# An antibody Fv against a DUF2007 protein, side chain by side chain

Picture a phenylalanine on a helix, with an antibody's tyrosine and leucine resting against it. That ring was the landmark of our site, a patch of helices, strands and loops on a DUF2007 domain-containing protein from Flavobacteriaceae.

The target: MKNNSDTLVTVLTASLIHEIHIAKALLANEGINSFIFDENITTTIGTAFVDGYKLKVNARDFDNAKQLLLDLNTDE

The starting Fv: VH: QVQLVQSGAEVKKPGASVKVSCKAFGYIFTRDYMHWVRQAPGQGLEWVGWILPRSGGTNYAQKFQGRVTMTRDTSISTAYMELSRLRSDDTAVYYCARLNIFIDALDIWGQGTMVTVSS VL: DIQMTQSPSSVSASVGDRVTIACRASESLGNDLNWYQQRPGKAPQLLIYAAFLLESGVPSRFSGSGSGTDFTLTINSLQPEDFATYYCQQSQGGIVTFGGGTKLEIK

A model of the two together, with the target as the first chain:
């Protein structure tokens, strides 16, 4: 069983780094630490803005972090 | 409710093209990635590629580069996958699947579209 | 591309058994590993994401564990509806790879 705060899980995948920074700032305002993982393996048109930016949080913060980010991006 | 509804089955001859559609309901179509995954009869899942509807950006599996084109029409929340120069080993069920960006997983799948390529 | 190896390719088991399915990646994935269930004639359905988080509506008899390169799906007390094919999946670098699948059959 995983049992520690070192377990990092993705709470947001985004194509643009500024979207990640906005989300990170929002989580920080609520006291949630988050970490940016850079997956910049492509830079060509059609994939250049792609994707591989992941924002991760400790597993214990995942539910709260997800809810905060979902509230900003209504899924209706 | 969130769902993906795909176009109906297709029968094609080798050398032809097929275009499969996938209409999204109940979520913000432009927010999440749309993936295409195929499955030949009795075989496993094979990733074809994805499109991000907001930008139209795509990424294709190397195997399909040059034969597949993914597009979308955001006004009707519909994604498309077109595969050209069909051959018999392209016979498969083609699925669209939404990647939910908040969990990084394919959480909603279409019902699948059978594409049969035979002489 | 990251290679994903599932084992076993098939397993026979009885209702009530515990079954463990393994998935190994050629490179570290951290916790970015998902599991899907596909019942015969149906589309795949998400079971587990982030290696160990259960999707909404998934029974608690399913669990995931592991990190890095070695991951396990465990089904406690098999039910008749659990006889299906299971796939692991990774998406590092925007490229998706599925494991080859594990077919779980009734004994």
């Amino acid at each position: 069983m995983k049992n520690n705060s070192d377990t990092l899980v993705t709470v947001l995948t985004a194509s643009l780094i500024h979207e990640i920074h906005i989300a990170k700032a929002l989580l920080a305002n609520e006291g949630i630490n988050s970490f940016i993982f850079d997956e910049n393996i492509t830079t060509t048109i059609g994939t250049a803005f792609v994707d591989g930016y992941k924002l991760k949080v400790n597993a214990r913060d995942f539910d709260n972090a997800k809810q905060l980010l979902l509230d900003l991006n209504t899924d209706e | 409710q969130v769902q993906l509804v795909q176009s109906g089955a297709e029968v094609k001859k080798p050398g032809a093209s097929v275009k499969v559609s996938c209409k999204a309901f109940g979520y913000i179509f432009t927010r999440d990635y749309m993936h295409w995954v195929r499955q030949a009869p009795g075989q496993g899942l094979e990733w074809v590629g994805w499109i991000l509807p907001r930008s139209g950006g795509t990424n294709y599996a190397q195997k399909f580069q040059g034969r597949v084109t993914m597009t979308r029409d955001t006004s009707i929340s519909t994604a498309y996958m077109e595969l050209s120069r069909l051959r018999s080993d392209d016979t498969a069920v083609y699925y669209c699947a939404r990647l939910n960006i908040f969990i990084d997983a394919l959480d909603i799948w279409g019902q699948g579209t059978m594409v049969t390529v035979s002489s | 591309d990251i290679q994903m190896t599932q084992s076993p390719s098939s397993v026979s088991a009885s209702v009530g058994d515990r079954v463990t399915i393994a998935c190994r990646a050629s490179e570290s994935l951290g916790n970015d590993l998902n599991w899907y269930q596909q019942r015969p004639g149906k589309a795949p359905q998400l079971l587990i994401y982030a290696a160990f988080l259960l999707e909404s509506g998934v029974p608690s008899r399913f669990s995931g564990s592991g990190s890095g390169t070695d991951f396990t799906l465990t089904i406690n007390s098999l039910q008749p509806e659990d006889f299906a094919t299971y796939y692991c999946q990774q998406s590092q670098g925007g490229i998706v790879t599925f494991g080859g699948g594990t077919k779980l059959e009734i004994k």

Every structure here was modeled, and every verdict on binding was a prediction from the modeled interface, not a measurement. Numbering runs sequentially along each chain.

At the start, light-chain Tyr49 and Leu53 covered that ring, target Phe62, while light-chain Asp32 paired with target Lys54 and Lys56. Heavy-chain Ile101 formed a backbone-to-backbone hydrogen bond with target Thr13, and heavy-chain Phe102 leaned on a cluster of target leucines. Each candidate was compared with the best design so far, which we'll call the reference.

## The light chain along the strands

The first candidate, light-chain Leu29Ile with Asn31Ser, was predicted to bind more tightly than the start and became the reference. Neither side chain at position 29 kept contact with the target. Asn31 had hydrogen-bonded to the backbone of target Leu8, whereas serine only grazed target Thr7 and Leu8, so the contacts did not explain the gain.

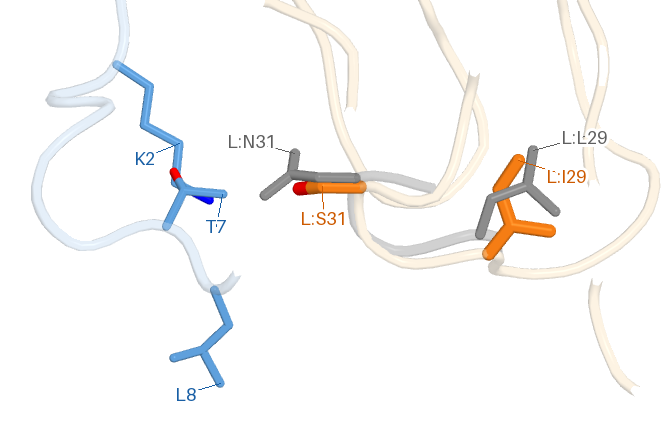
Light-chain Asn31Ser and Leu29Ile, with old side chains in gray, new ones in orange, and target Lys2, Thr7 and Leu8 in blue. The close-ups each come from a single predicted structure, whose polar contacts are dashed; only those that persist from model to model count as bonds in the text.

Light-chain Asp32Tyr with Leu53Phe strongly disfavored predicted binding. Asp32 had held both target lysines and hydrogen-bonded to target Thr10, and Leu53 had lain against target Phe62. No reliable arrangement of the complex emerged, perhaps because a bulky, neutral tyrosine could not replace those salt bridges.

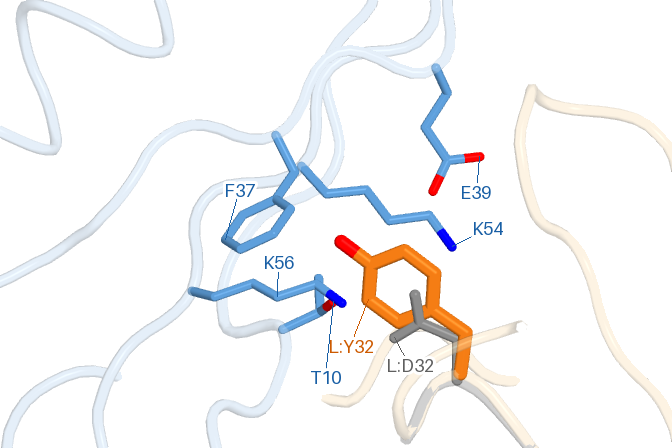
Light-chain Asp32Tyr, laid onto the reference pose, with target Thr10, Glu39, Lys54 and Lys56.

With light-chain Ser31Leu and Asp32Gln present, the antibody's hold was expected to loosen greatly. Again its placement was uncertain. Ser31 had little contact to lose, so suspicion fell on position 32, where glutamine could offer hydrogen bonds but no negative charge. The larger leucine may also have contributed.

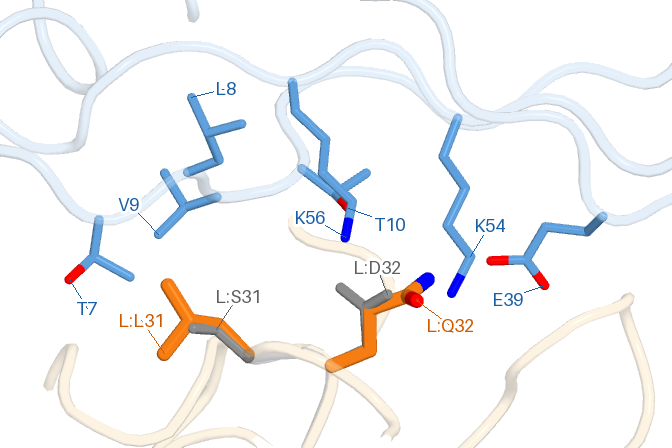
Light-chain Asp32Gln and Ser31Leu, laid onto the reference pose, with target Thr7, Thr10, Lys54 and Lys56.

## Aromatic residues on both chains

Heavy-chain Tyr33Ile with light-chain Phe52Met made a far looser binder in the prediction, with no dependable pose. The tyrosine had hydrogen-bonded to the backbone of target Ser15, which an isoleucine side chain cannot do. The phenylalanine had covered target Asn4, Thr7, Val9 and Ala59, a patch that may have suited a rigid ring better than flexible methionine.

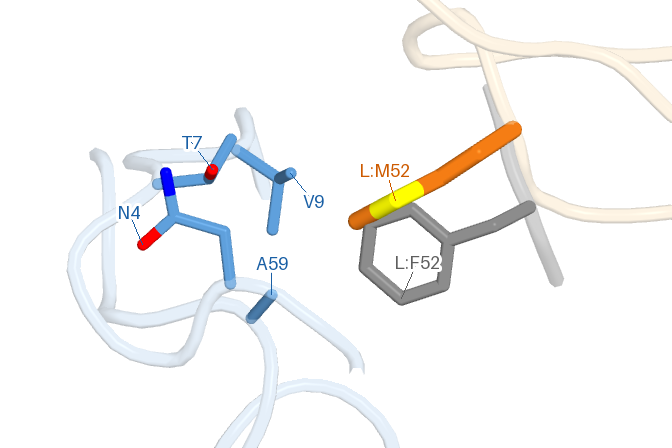
Light-chain Phe52Met with target Asn4, Thr7, Val9 and Ala59.

Heavy-chain Tyr33Met, Arg54Gln and Asp104Ser, together with light-chain Phe52Tyr, weighed heavily against modeled binding. The new contacts could not be trusted, but the heavy chain had lost the hydroxyl that reached target Ser15 and the charges that paired with target Glu19 and Lys54. Amid all that, the effect of the new light-chain tyrosine was unreadable.

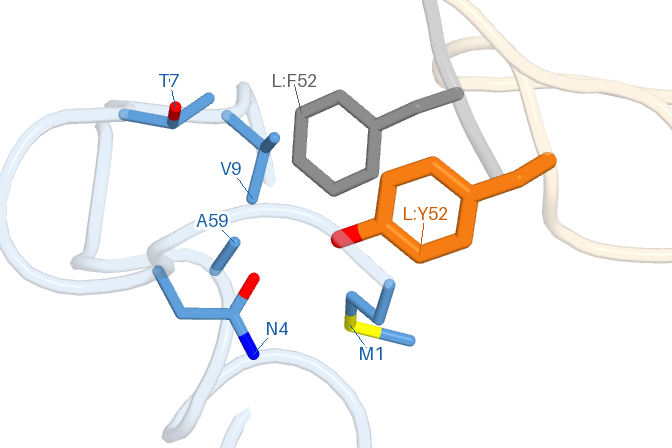
Light-chain Phe52Tyr with target Asn4, Thr7, Val9 and Ala59.

## Around target Val50

Given heavy-chain Met34Ile, Trp50Ile, Gly57Ala and Leu106Phe, the hold was predicted to tighten, and all four entered the reference. Trp50 had only skimmed target Val50 in the preceding reference. Now heavy-chain Ile50 and Leu52 both settled against that valine, and Ala57 just reached it. Positions 34 and 106 had no lasting target contact, and light-chain Ser91 lost a hydrogen bond to target Lys54. A snugger aliphatic fit around the valine was a plausible cause, though no mutation was tested alone.

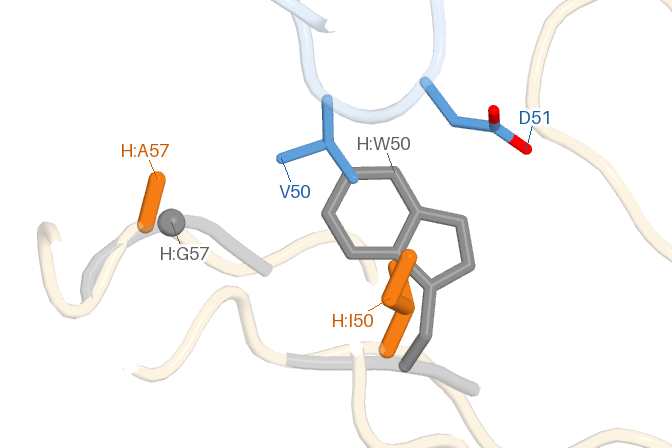
Heavy-chain Trp50Ile and Gly57Ala with target Val50 and Asp51.

Heavy-chain Ile34Met with Leu52Asn left predicted binding neither tighter nor looser, so the reference stayed. Position 34 remained out of contact, and asparagine merely brushed target Ser15 and Val50. Unless the two mutations offset each other, the leucine's packing on the valine was apparently dispensable.

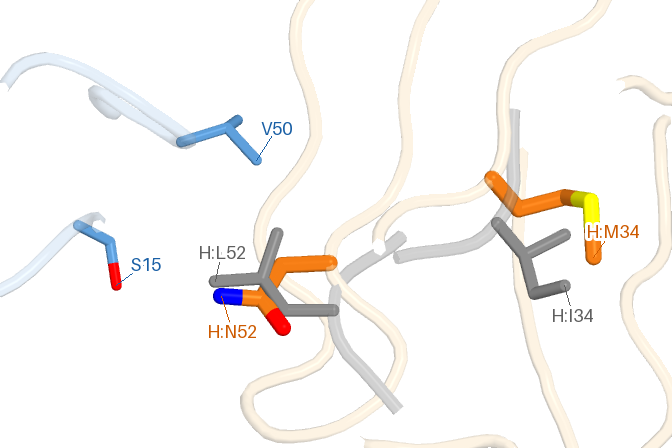
Heavy-chain Leu52Asn and Ile34Met with target Ser15 and Val50.

Heavy-chain Tyr33Lys with light-chain Ser31Ile disfavored computed binding. The tyrosine's hydrogen bonds to the backbone of target Thr13 and Ser15 gave way to glancing lysine contacts. The isoleucine did nestle against target Thr7 and Val9, but neighboring light-chain Asp32 lost its bond to target Thr10. The extra packing seemingly failed to repay the lost hydrogen bonds.

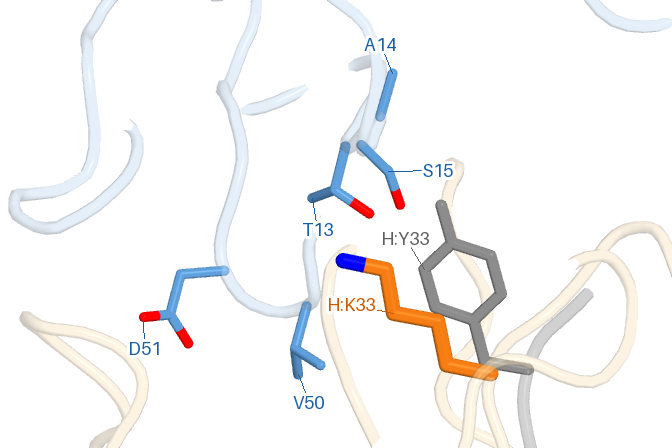
Heavy-chain Tyr33Lys with target Thr13, Ser15, Val50 and Asp51.

## The target's loops and neighboring lysines

With light-chain Ser31Gly, Leu53Ile, Gly93Ile and Gly94Leu, the modeled hold loosened sharply. Gly31 made a backbone hydrogen bond to target Leu8, and Ile53 stayed on target Phe62. Position 93 traded a backbone hydrogen bond to target Glu39 for packing around that residue, and Leu94 reached target Val50. But the antibody shifted, and light-chain Asp32 lost its salt bridge to target Lys54. Adding bulk at the CDR-L3 glycines may have forced that move.

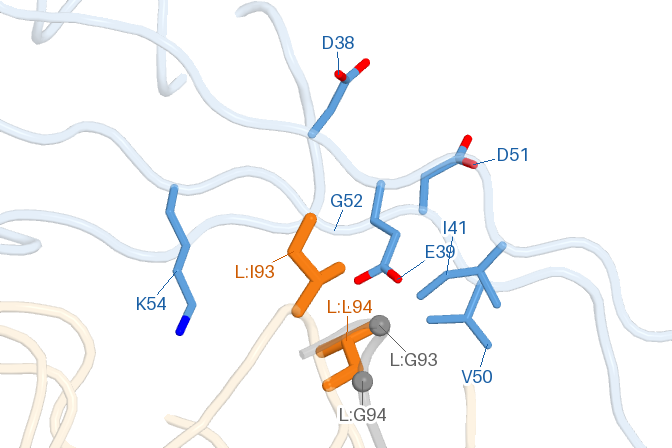
Light-chain Gly93Ile and Gly94Leu with target Asp38, Glu39, Ile41 and Val50.

Heavy-chain Ile50Asn with light-chain Asp32Glu, Tyr49His and Phe52Leu was predicted to make a much looser binder, and no convincing complex formed. Glutamate kept the charge facing the target lysines but lengthened its reach. The other mutations put smaller or more polar groups where the reference had covered target Val50, Phe62 and Val9. Any of them could have been responsible.

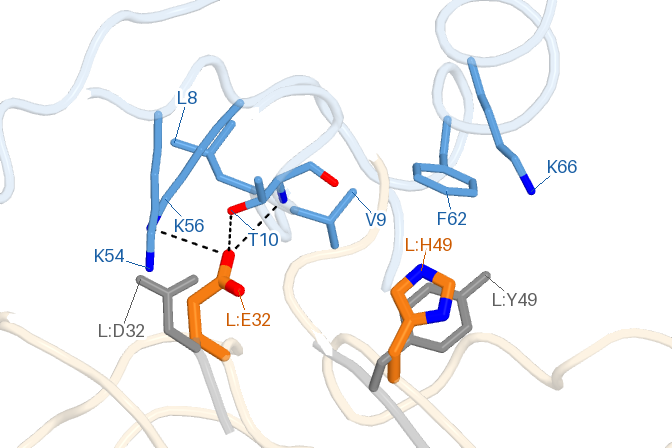
Light-chain Asp32Glu and Tyr49His with target Thr10, Lys54, Lys56 and Phe62.

Heavy-chain Ile50Phe with Ser55His strongly disfavored binding in the model. The phenylalanine kept contact with target Val50 and added target Asp51, while the histidine reached target Phe49 from a previously unengaged position. More contact, you'll notice, did not help. A ring crowding the target's aspartate might have been costly, but the contacts gave no clear answer.

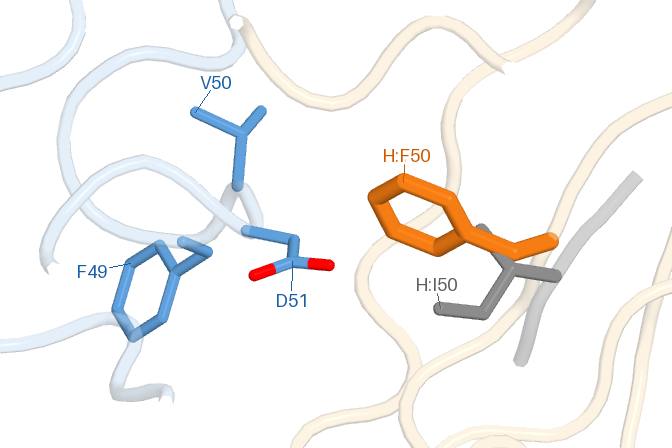
Heavy-chain Ile50Phe with target Phe49, Val50 and Asp51.

## The helical face

Once heavy-chain Phe102Lys and light-chain Ser91Tyr were present, the expected hold weakened drastically, and the pose became uncertain. The phenylalanine had sat among target Leu12, Lys66, Leu69 and Leu70, a greasy spot with a positive neighbor that probably suited lysine poorly. The tyrosine also needed room where serine had lightly touched target Glu39 and Lys54.

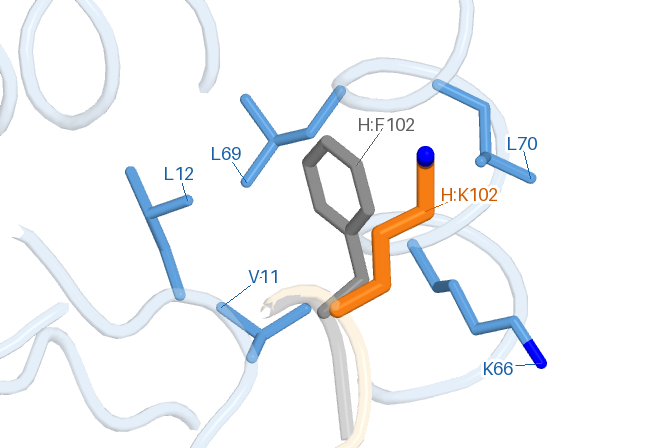
Heavy-chain Phe102Lys, laid onto the reference pose, with target Leu12, Lys66, Leu69 and Leu70.

Heavy-chain Ile50Trp with light-chain Leu53Met gave a looser predicted binder. Methionine kept target Phe62 and added target Val9. Tryptophan, however, lay on target Asp51 instead of Val50, heavy-chain Leu52 left that valine, and light-chain Gly93 lost its bond to target Glu39. This fitted a preference for isoleucine over a ring at heavy-chain position 50, without isolating it.

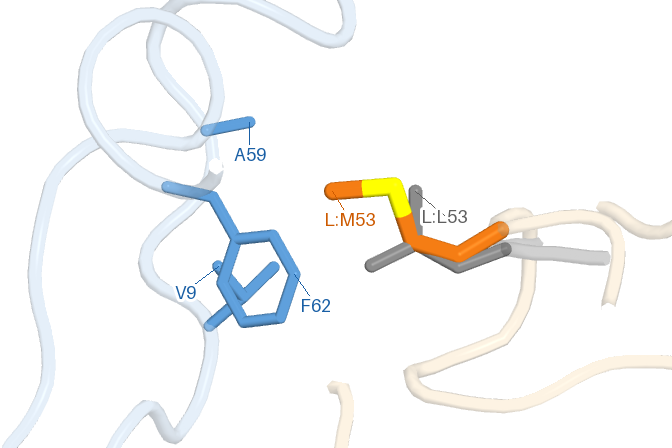
Light-chain Leu53Met with target Val9, Ala59 and Phe62.

## CDR-H3 and CDR-L3

Heavy-chain Asp104Asn with light-chain Ser31Ala favored predicted binding, and this candidate became the reference. Asparagine stayed against target Thr10 but gave up a hydrogen bond to target Thr13 and the salt bridge to target Lys54. Alanine only grazed target Thr7 through Val9, and light-chain Ser91 gained a backbone hydrogen bond to target Lys54. The contacts hardly explained the gain, though a neutral amide may have been cheaper to bury than a charge.

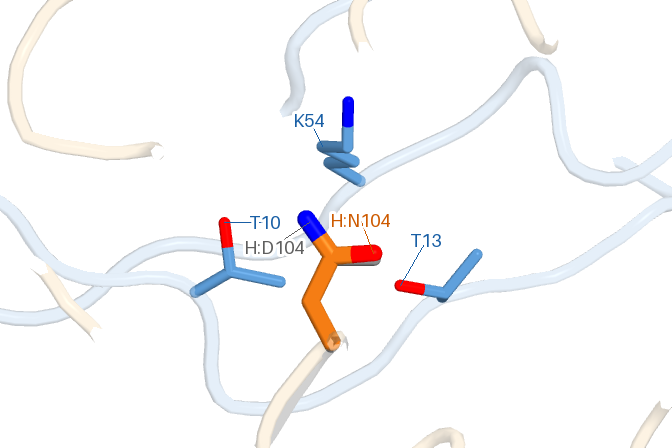
Heavy-chain Asp104Asn with target Thr10, Thr13 and Lys54.

With heavy-chain Arg31Lys and Ile103Tyr, the computed hold loosened greatly. Both original residues had scarcely met the target. Now lysine hydrogen-bonded to the backbone of target Asn73, and tyrosine pressed against target Phe62 and Lys66, hydrogen-bonding to the latter. These added contacts left the loss unexplained.

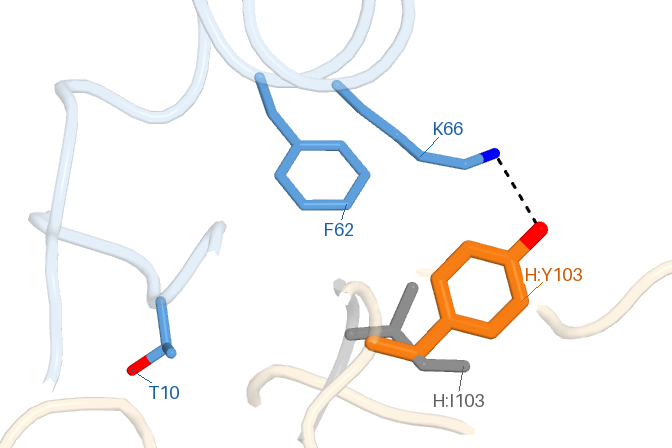
Heavy-chain Ile103Tyr with target Thr10, Phe62 and Lys66.

Light-chain Phe52Thr with Gly93Trp was expected to make a far looser binder, and it yielded no trustworthy pose. Threonine was probably too small to cover the patch around target Val9, and tryptophan may have crowded the place where glycine had made a backbone hydrogen bond to target Glu39.

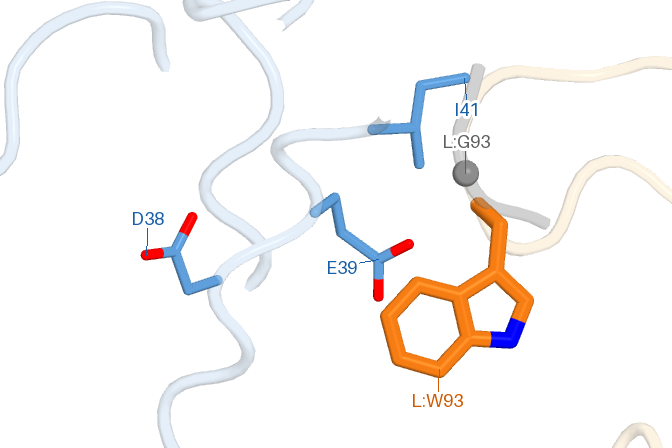
Light-chain Gly93Trp with target Asp38, Glu39 and Ile41.

Heavy-chain His35Lys and Asn104Arg, with light-chain Phe52Thr and Ser91Asp, strongly disfavored predicted binding and left the complex ill defined. His35 had made no regular target contact, but Asn104 had rested on target Thr10, and a long, positive arginine there may have repelled target Lys54. The light chain also lost its ring over target Val9 and gained a charge where Ser91 had bonded to that lysine, so no single cause stood out.

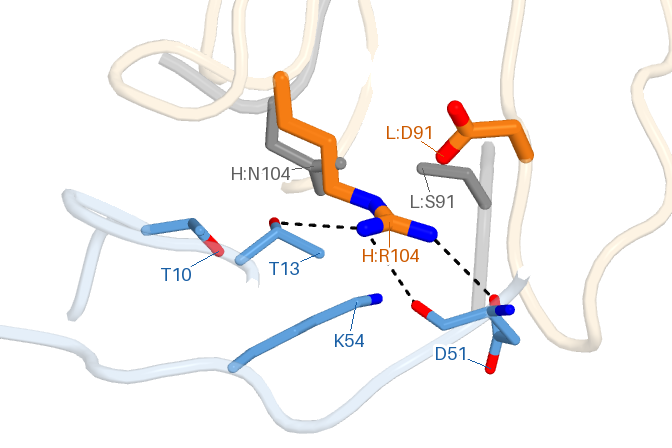
Heavy-chain Asn104Arg and light-chain Ser91Asp with target Thr10, Thr13, Asp51 and Lys54.

## The whole interface

The best design overall carried heavy-chain Met34Ile, Trp50Ile, Gly57Ala, Asp104Asn and Leu106Phe, with light-chain Leu29Ile and Asn31Ala. It was predicted to bind far better than the start, with a confidently modeled interface.

Its sequence: VH: QVQLVQSGAEVKKPGASVKVSCKAFGYIFTRDYIHWVRQAPGQGLEWVGIILPRSGATNYAQKFQGRVTMTRDTSISTAYMELSRLRSDDTAVYYCARLNIFINAFDIWGQGTMVTVSS VL: DIQMTQSPSSVSASVGDRVTIACRASESIGADLNWYQQRPGKAPQLLIYAAFLLESGVPSRFSGSGSGTDFTLTINSLQPEDFATYYCQQSQGGIVTFGGGTKLEIK

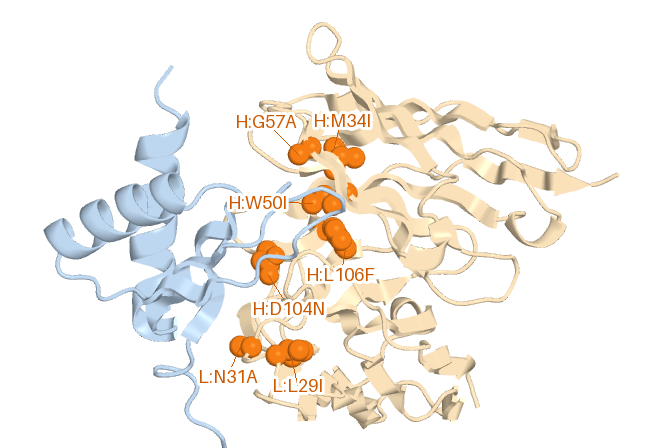
The final complex, with the target in pale blue, the antibody in pale orange, and side chains that differ from the start as orange spheres.

So what did this target want? Because mutations always came in groups, each preference is an inference. On the heavy chain, the predictions favored isoleucine at position 50 against target Val50, Tyr33 bonding to the target backbone, Phe102 among the target leucines, and a neutral Asn104 on target Thr10. Ile101 along the strand and Arg54 opposite target Glu19 persisted from the start.

On the light chain, they favored a short, acidic Asp32 by target Thr10 and Lys56, Phe52 over target Val9, and Tyr49 and Leu53 on target Phe62, with small residues at 31, 93 and 94. They ran against candidates that removed that acid, filled out the CDR-L3 glycines, put charge into the leucine cluster, or placed rings at heavy-chain positions 50 and 103, even when the larger side chains touched more of the target.